# A minibinder against a Roadblock/LAMTOR2 domain protein

The binder covers two adjoining surfaces of a Roadblock/LAMTOR2 domain-containing protein from Thermotogota. One is an exposed strand edge, which pairs with the binder's second strand. The other is a hydrophobic helical face, rimmed with charged residues, on which the binder's two helices rest.

Target sequence: MLESEIQKFVMELESLSPELGIELRLINEKGESLGTELPCRVPSLSIALAVSTGTRSTTSSEGILVSVIPVNVRGNKFLLAVFGEVTQDTGYRLLSKLPELIMRSGNHGQL

Starting binder, 67 residues: SRTRIIPYRENGRRLFVEVELEGEEPEEEQEEEDARYVAEFGREFGGVSARRARRLLRRAYDILVNN

Predicted starting complex, target first:
Amino acid sequence: MLESEIQKFVMELESLSPELGIELRLINEKGESLGTELPCRVPSLSIALAVSTGTRSTTSSEGILVSVIPVNVRGNKFLLAVFGEVTQDTGYRLLSKLPELIMRSGNHGQL
Amino acid sequence: SRTRIIPYRENGRRLFVEVELEGEEPEEEQEEEDARYVAEFGREFGGVSARRARRLLRRAYDILVNN
Repeated sequence: MLESEIQKFVMELESLSPELGIELRLINEKGESLGTELPCRVPSLSIALAVSTGTRSTTSSEGILVSVIPVNVRGNKFLLAVFGEVTQDTGYRLLSKLPELIMRSGNHGQL
Repeated sequence: SRTRIIPYRENGRRLFVEVELEGEEPEEEQEEEDARYVAEFGREFGGVSARRARRLLRRAYDILVNN
């Protein structure tokens, strides 16, 4: 297992969660967290879509939104998951796009 | 981007999974939309400026890319 290297950068990633006001997680293709325990279960369909077709998906249940996108990290296929509480439609739209926005941040230059 | 909503049941609960369909939007329109979303996200969830939000998201990206 790549535990020492993976655990180090996963904990760094998760450390951004408080200031962003959401929970960032990296999970494997089985839906298991590589770091801290997940706030709620990621639906099996969301995992299957990401793994099988590279499809991005979002689901919301009882005010908790889970948005998932497949990512390739050092040759490993992982899923980037964002969890957040949603009280309004604008929150849903913002959180549903967040994983994609993170992955596109490398393309927006230094601004 | 267009989305499709898929009804889904797991553990006795009814869920709706929104799936993003691949978009073909021009790069310029995507950048403008992204900047708007990042600014609004910073205010809505983190209570941070647009600039700070952009830096946090870029930091997340850099961690994942590992350079």

All structures and binding outcomes here come from prediction, and none is measured. Each candidate is made from the reference, the best design so far, and compared with it. Mutations always refer to the binder.

## The strand edge

Candidate 1 is Glu18Thr. Its predicted affinity stays about level with the reference, the starting design, so it is not kept. Threonine in the second strand preserves the backbone pairing with target Thr58 and the hydrogen bond to Tyr92. Packing against that tyrosine goes, as does binder Phe16's backbone bond to target Thr59, apparently at little cost.

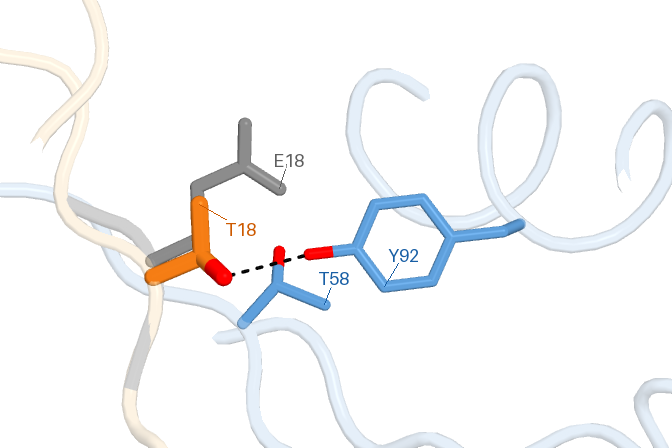
Glu18Thr beside target Thr58 and Tyr92, with the old side chain in gray, the new one in orange and target residues in blue. Throughout, dashed lines are the polar contacts of just the one model drawn; the text goes by what most predictions agree on, which may be fewer bonds.

Candidate 2, Asn11Gly + Glu20Asp, is expected to leave binding as is. Loop position 11 only grazes target Arg41 with either residue. Aspartate at 20 keeps the backbone pairing with target Arg56 and no longer sits near the like charge of Glu100, but this brings no evident gain, and the reference stands.

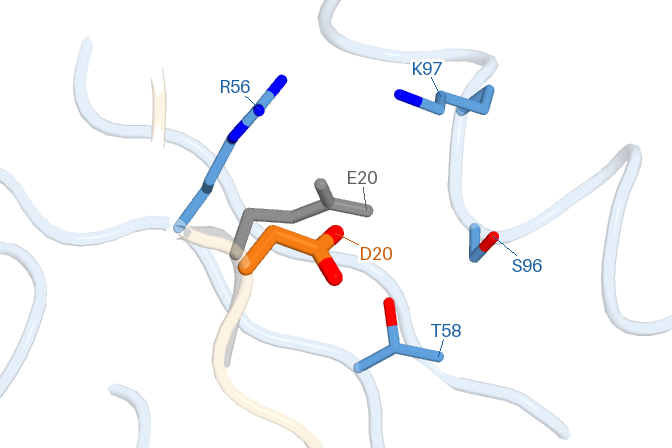
Glu20Asp with target Arg56, Thr58, Ser96 and Lys97.

## The helical face and its surroundings

Following Ala60Tyr, candidate 3, the target is predicted to be bound far worse than by the reference. Ala60, in the second helix, lies against target Ile102. The variant has no reliable bound arrangement, plausibly because an aromatic ring cannot fit a space suited to a methyl group.

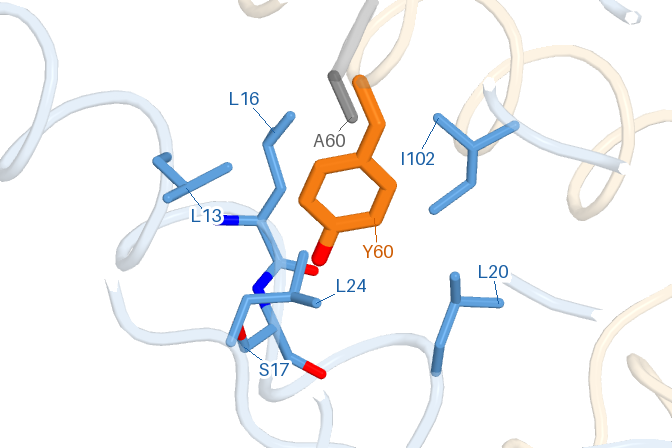
Ala60Tyr among target Leu13, Leu16, Leu20 and Ile102.

Relative to the reference, candidate 4, Tyr37Phe + Leu64Pro, is predicted to bind far worse. Tyr37 in the first helix rests on target Leu94, Lys97 and Leu101, while Leu64 in the second fills a pocket of target Leu13, Leu26, Val73 and Leu80. The new contacts are uncertain. Helix-breaking proline is a likelier cause than the lost hydroxyl, though the two are not separated.

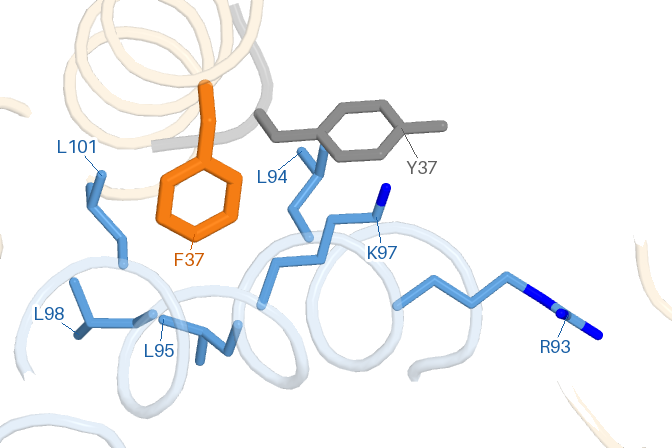
Tyr37Phe near target Leu94, Lys97 and Leu101.

Candidate 5 is Glu18Ile + Asp34Asn. Its computed affinity sinks far below the reference, and no dependable complex emerges. Asp34 in the first helix touches target Leu101, hydrogen-bonds to His108 and forms a salt bridge with Arg104 that neutral asparagine cannot keep. Isoleucine at 18 likewise gives up a side-chain hydrogen bond to target Tyr92. Either loss could matter.

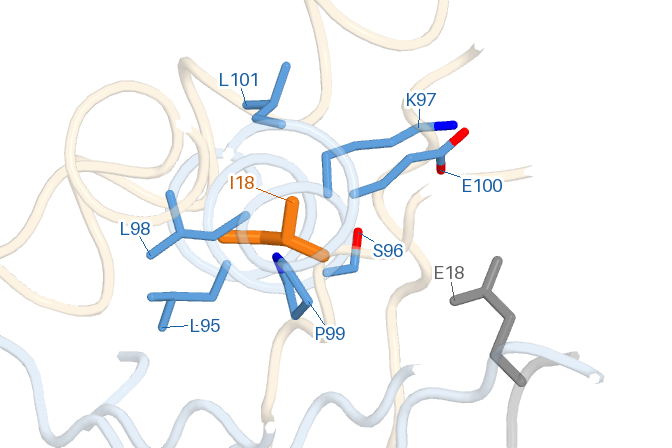
Glu18Ile, laid onto the reference pose, with target Ser96, Lys97 and Glu100.

Candidate 6, Arg54Phe + Ala60Tyr, is expected to weaken binding greatly. Arg54 in the second helix contacts only the target's terminal Leu111. The variant cannot be placed with confidence, and since Ala60Tyr does the same alone, little can be learned about position 54.

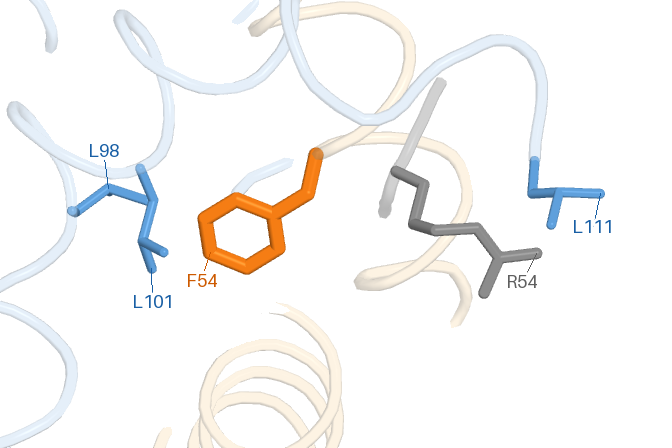
Arg54Phe, overlaid on the reference pose, with target Leu98, Leu101 and Leu111.

Following Asp34Lys + Phe41Arg, candidate 7, modelled binding is far poorer than the reference's, with no settled interface. Lysine puts a positive charge where aspartate pairs with target Arg104. Arginine puts another where Phe41, also in the first helix, nestles among target Leu20, Ile22, Leu94 and Leu98. Repulsion and charge burial are both plausible causes.

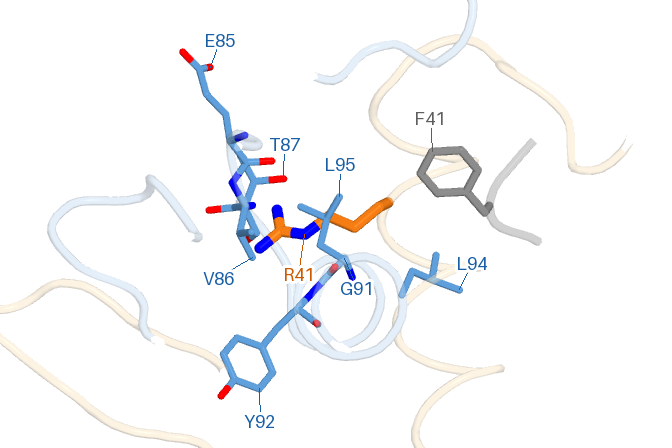
Phe41Arg, laid onto the reference pose, with target Gly91, Tyr92, Leu94 and Leu95.

Against the reference, candidate 8, Arg13Ala + Leu64Glu, is predicted to bind much worse. Alanine removes the second strand's salt bridge to target Glu62, and glutamate brings a carboxylate to the greasy pocket around target Leu13 and Leu80. The resulting geometry is unresolved, but stripping water from that charge is probably the greater cost.

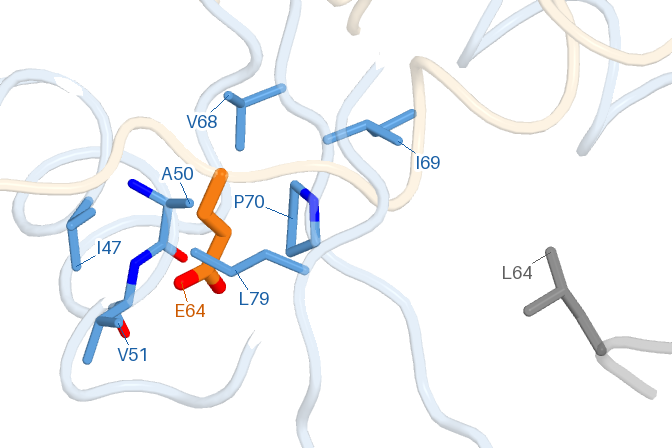
Leu64Glu, superimposed on the reference pose, with target Ile47, Val51, Ile69 and Leu79.

Candidate 9 is Phe45His + Arg59Met. Its predicted affinity falls far below the reference, leaving no trustworthy contacts to inspect. Phe45 in the first helix covers target Ile22, Gly91, Leu94 and Leu95, a patch that may suit polar histidine poorly. Arg59 in the second lies on target Leu16 and forms a salt bridge with Glu12, which methionine cannot do. Neither mutation can be singled out.

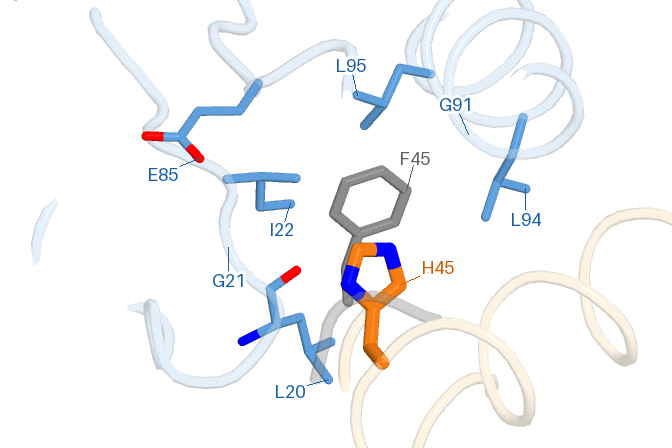
Phe45His with target Ile22, Gly91, Leu94 and Leu95.

Candidate 10, Glu20Ser + Leu57Gln, is expected to weaken binding sharply, and its placement is uncertain. Position 20 pairs with target Arg56 through the backbone, which serine should still allow. Leu57 in the second helix sits among target Leu20, Leu98 and Ile102, so a polar amide there is the stronger suspect.

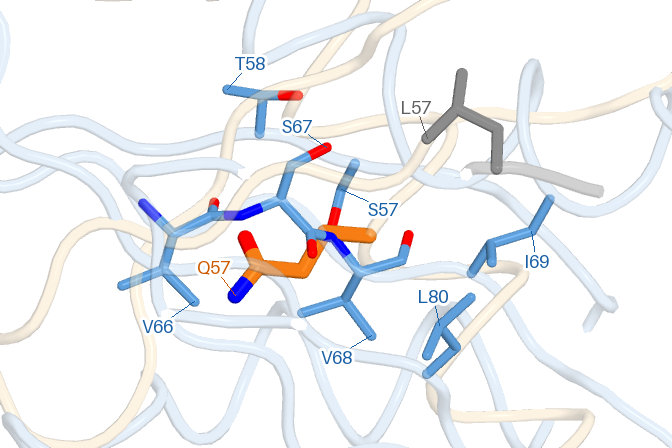
Leu57Gln, laid onto the reference pose, with target Ser57, Val66, Val68 and Leu80.

## The tail, the strands and the second helix

Following Asn66Leu, candidate 11, the target is predicted to be bound about as well as by the reference. Asparagine in the binder's tail leans on target Arg74, whereas leucine makes a backbone hydrogen bond to it, and binder Arg13 gains a bond to target Ser61. The side chain at 66 seems to matter little.

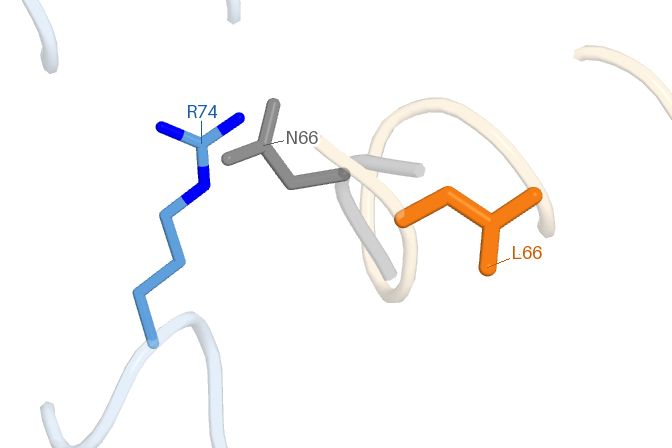
Asn66Leu beside target Arg74.

Relative to the reference, candidate 12, Arg13Ala, is expected to bind about the same. The salt bridge to target Glu62 disappears, along with binder Phe16's backbone bond to target Thr59. Both look dispensable, which points to Leu64Glu as the source of the loss in candidate 8.

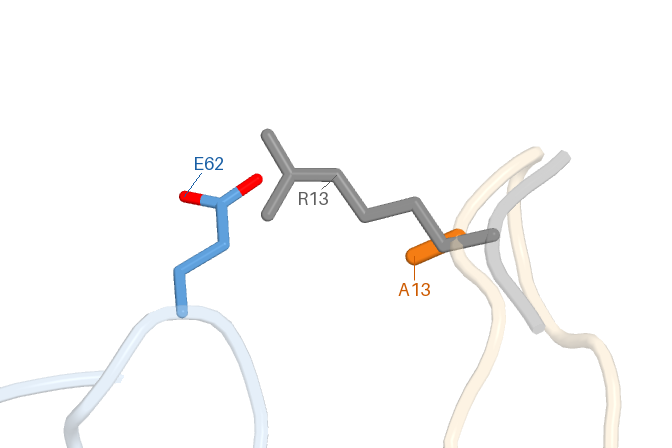
Arg13Ala beside target Glu62.

Candidate 13 is Leu57Val + Ala60Leu. Its modelled affinity drops far below the reference, which is still the starting design. Both original residues touch target Ile102, and the variant finds no convincing fit. Valine shortens the reach at 57 and suits a helix less well, while leucine may crowd position 60 as tyrosine seems to. Hydrophobicity without the matching shape appears insufficient.

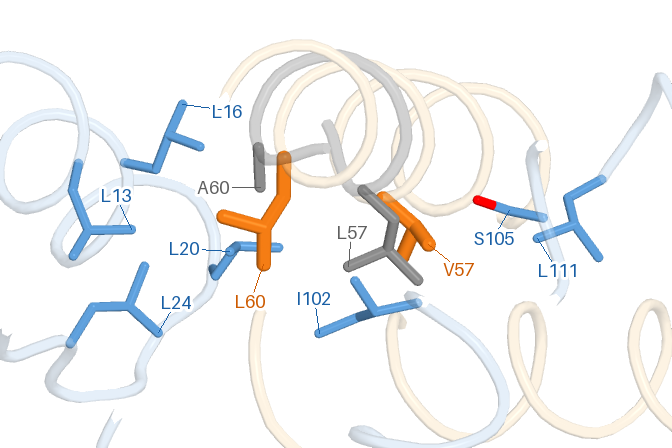
Leu57Val + Ala60Leu among target Leu13, Leu16, Leu20 and Ile102.

Candidate 14, Leu15Arg + Glu20Ala, is expected to improve binding and becomes the reference. In the second strand, Arg15 trades leucine's packing on target Pro43 for light contact with Pro43, Thr59, Ser60 and Ser61. Ala20 keeps its pairing with target Arg56, adds a backbone bond to Thr55 and removes the charge near Glu100.

Nearby, binder Ile6 and Val17 settle onto target Leu49, although binder Glu10 and Val19 lose contacts with target Ser44 and Thr55, respectively. Since candidate 2 also relieves the repulsion and stays level, reseated strands may explain the gain better than charge alone. The credit belongs to the pair.

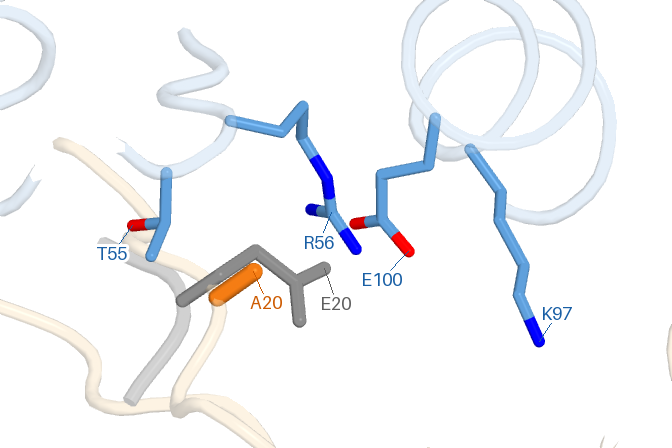
Glu20Ala with target Thr55, Arg56, Lys97 and Glu100.

Following Glu18Gln + Glu22Lys, candidate 15, computed binding roughly matches the new reference, so neither mutation is kept. Gln18 holds the pairing with target Thr58 and exchanges contact with Tyr92 for a hydrogen bond to Arg56. Loop residue Lys22 rests on target Gly54 and Thr55, where glutamate only brushes the surface. The trade appears even.

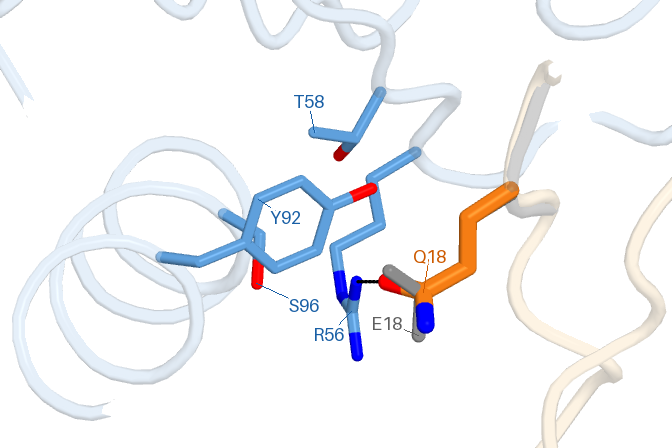
Glu18Gln with target Arg56, Thr58, Tyr92 and Ser96.

Compared with the reference, candidate 16, Glu18Gln + Tyr61Thr, is predicted to bind worse. Gln18 keeps hydrogen bonds to target Thr58 and Tyr92. Tyr61 in the second helix spans target Ile102, Met103 and Gly106, whereas threonine reaches Ile102 and Ser105. Binder Ile6 and Val17 also leave target Leu49, though other contacts form. With Glu18Gln tolerated in candidate 15, the missing ring is the likelier cause.

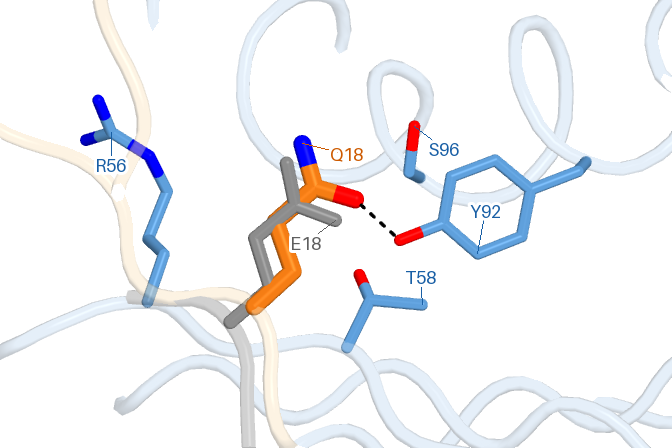
Glu18Gln in candidate 16, near target Arg56, Thr58 and Tyr92.

## The rim and the hydrophobic patches

Candidate 17 is Tyr37Asp. Its predicted affinity rises above the reference, and it is carried forward. Tyrosine merely lies against target Arg93 and Lys97, while aspartate forms salt bridges with them and still touches Leu94 and Leu101. Binder Val38 and Leu57 also gain contact with target Leu101. An acid seems to suit this basic rim, and its smaller size may let the helices sit closer.

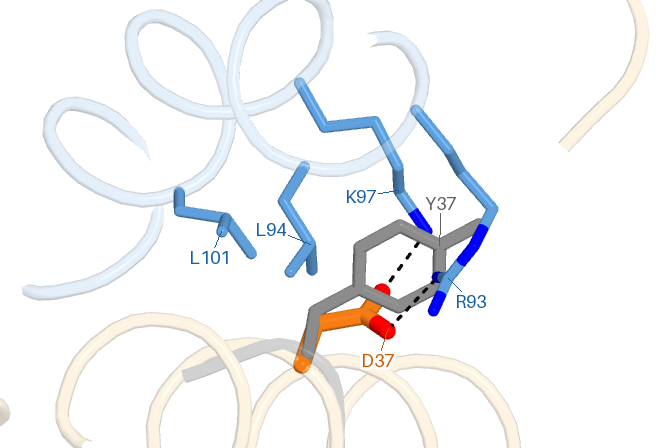
Tyr37Asp with target Arg93, Leu94, Lys97 and Leu101.

Candidate 18, Tyr8Phe + Glu22Pro, is expected to strengthen binding and takes over as the reference. In the first strand, Phe8 keeps tyrosine's contact with target Leu45 and adds Pro43, while binder Arg15 gains a hydrogen bond to target Thr59. Pro22 gives up glutamate's faint contact with target Thr53 and Thr55 but may stiffen its loop. Either mutation could be responsible.

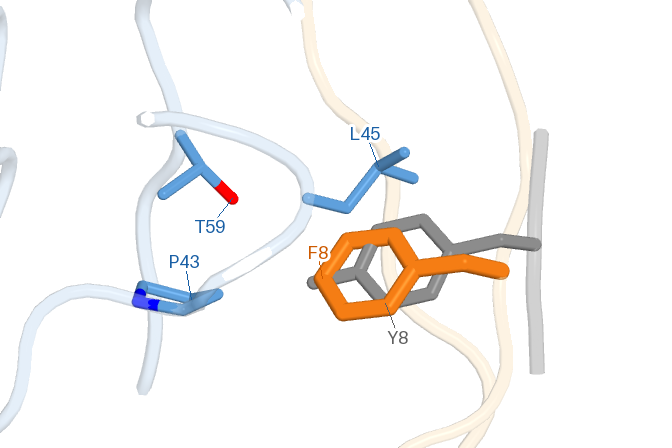
Tyr8Phe with target Pro43, Leu45 and Thr59.

Following Phe41Leu + Leu64Ile, candidate 19, the target is predicted to be bound about as well as by the reference, which stays in place. Leu41 keeps target Leu98, loses Leu20 and Ile22, and picks up Leu94. Ile64 retains target Leu13 and Leu80 and adds Val71 and Met103. Unlike the earlier charges and proline, these residues preserve ordinary nonpolar packing, which may explain the tolerance.

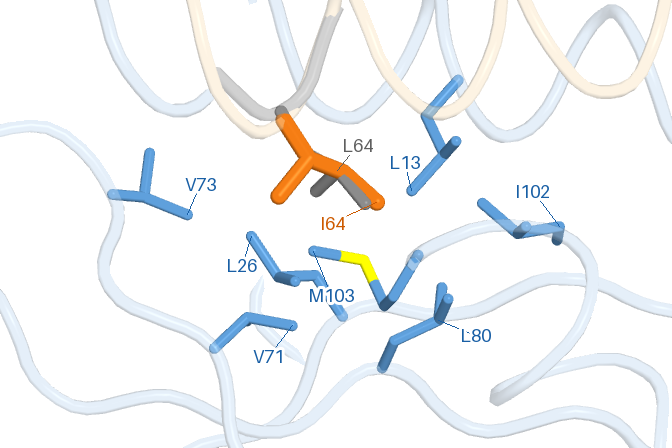
Leu64Ile among target Leu13, Val71, Leu80 and Met103.

## The whole interface

The best design is candidate 18, which carries Tyr8Phe + Leu15Arg + Glu20Ala + Glu22Pro + Tyr37Asp and is predicted to bind far better than the start.

Final sequence: SRTRIIPFRENGRRRFVEVALPGEEPEEEQEEEDARDVAEFGREFGGVSARRARRLLRRAYDILVNN

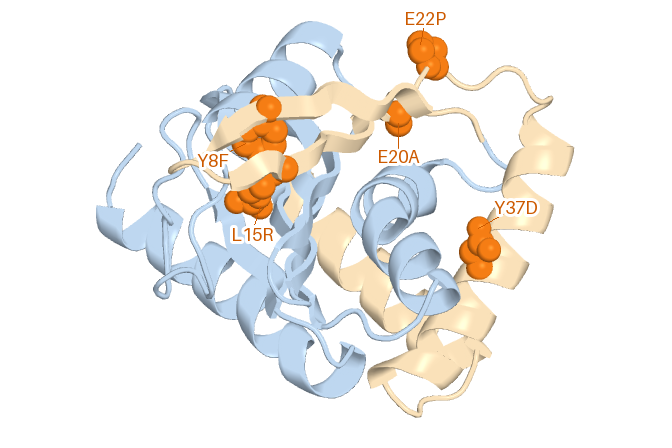
The final complex, with the target in pale blue, the binder in pale orange and side chains that differ from the start as orange spheres.

On the helical face, the predictions favor hydrophobic binder residues at 41, 45, 57 and 64, a small alanine at 60 and a broad ring at 61. Only position 60 is tested alone, and the rest are inferred from paired mutations and contacts. At the rim, they favor aspartate at 37, facing target Arg93 and Lys97, and probably an acid at 34, facing target Arg104.

Along the strand edge, they favor backbone pairing from binder 18 and 20 to target Thr58 and Arg56, with a polar side chain at 18. Binder Arg15 with Ala20, and Phe8 with Pro22, are favored as pairs, while positions 13 and 66 appear permissive. The changes to avoid are bulk at 60, polar or charged groups at the hydrophobic positions, proline at 64, and probably a short side chain at 61 or loss of the negative charge at 34.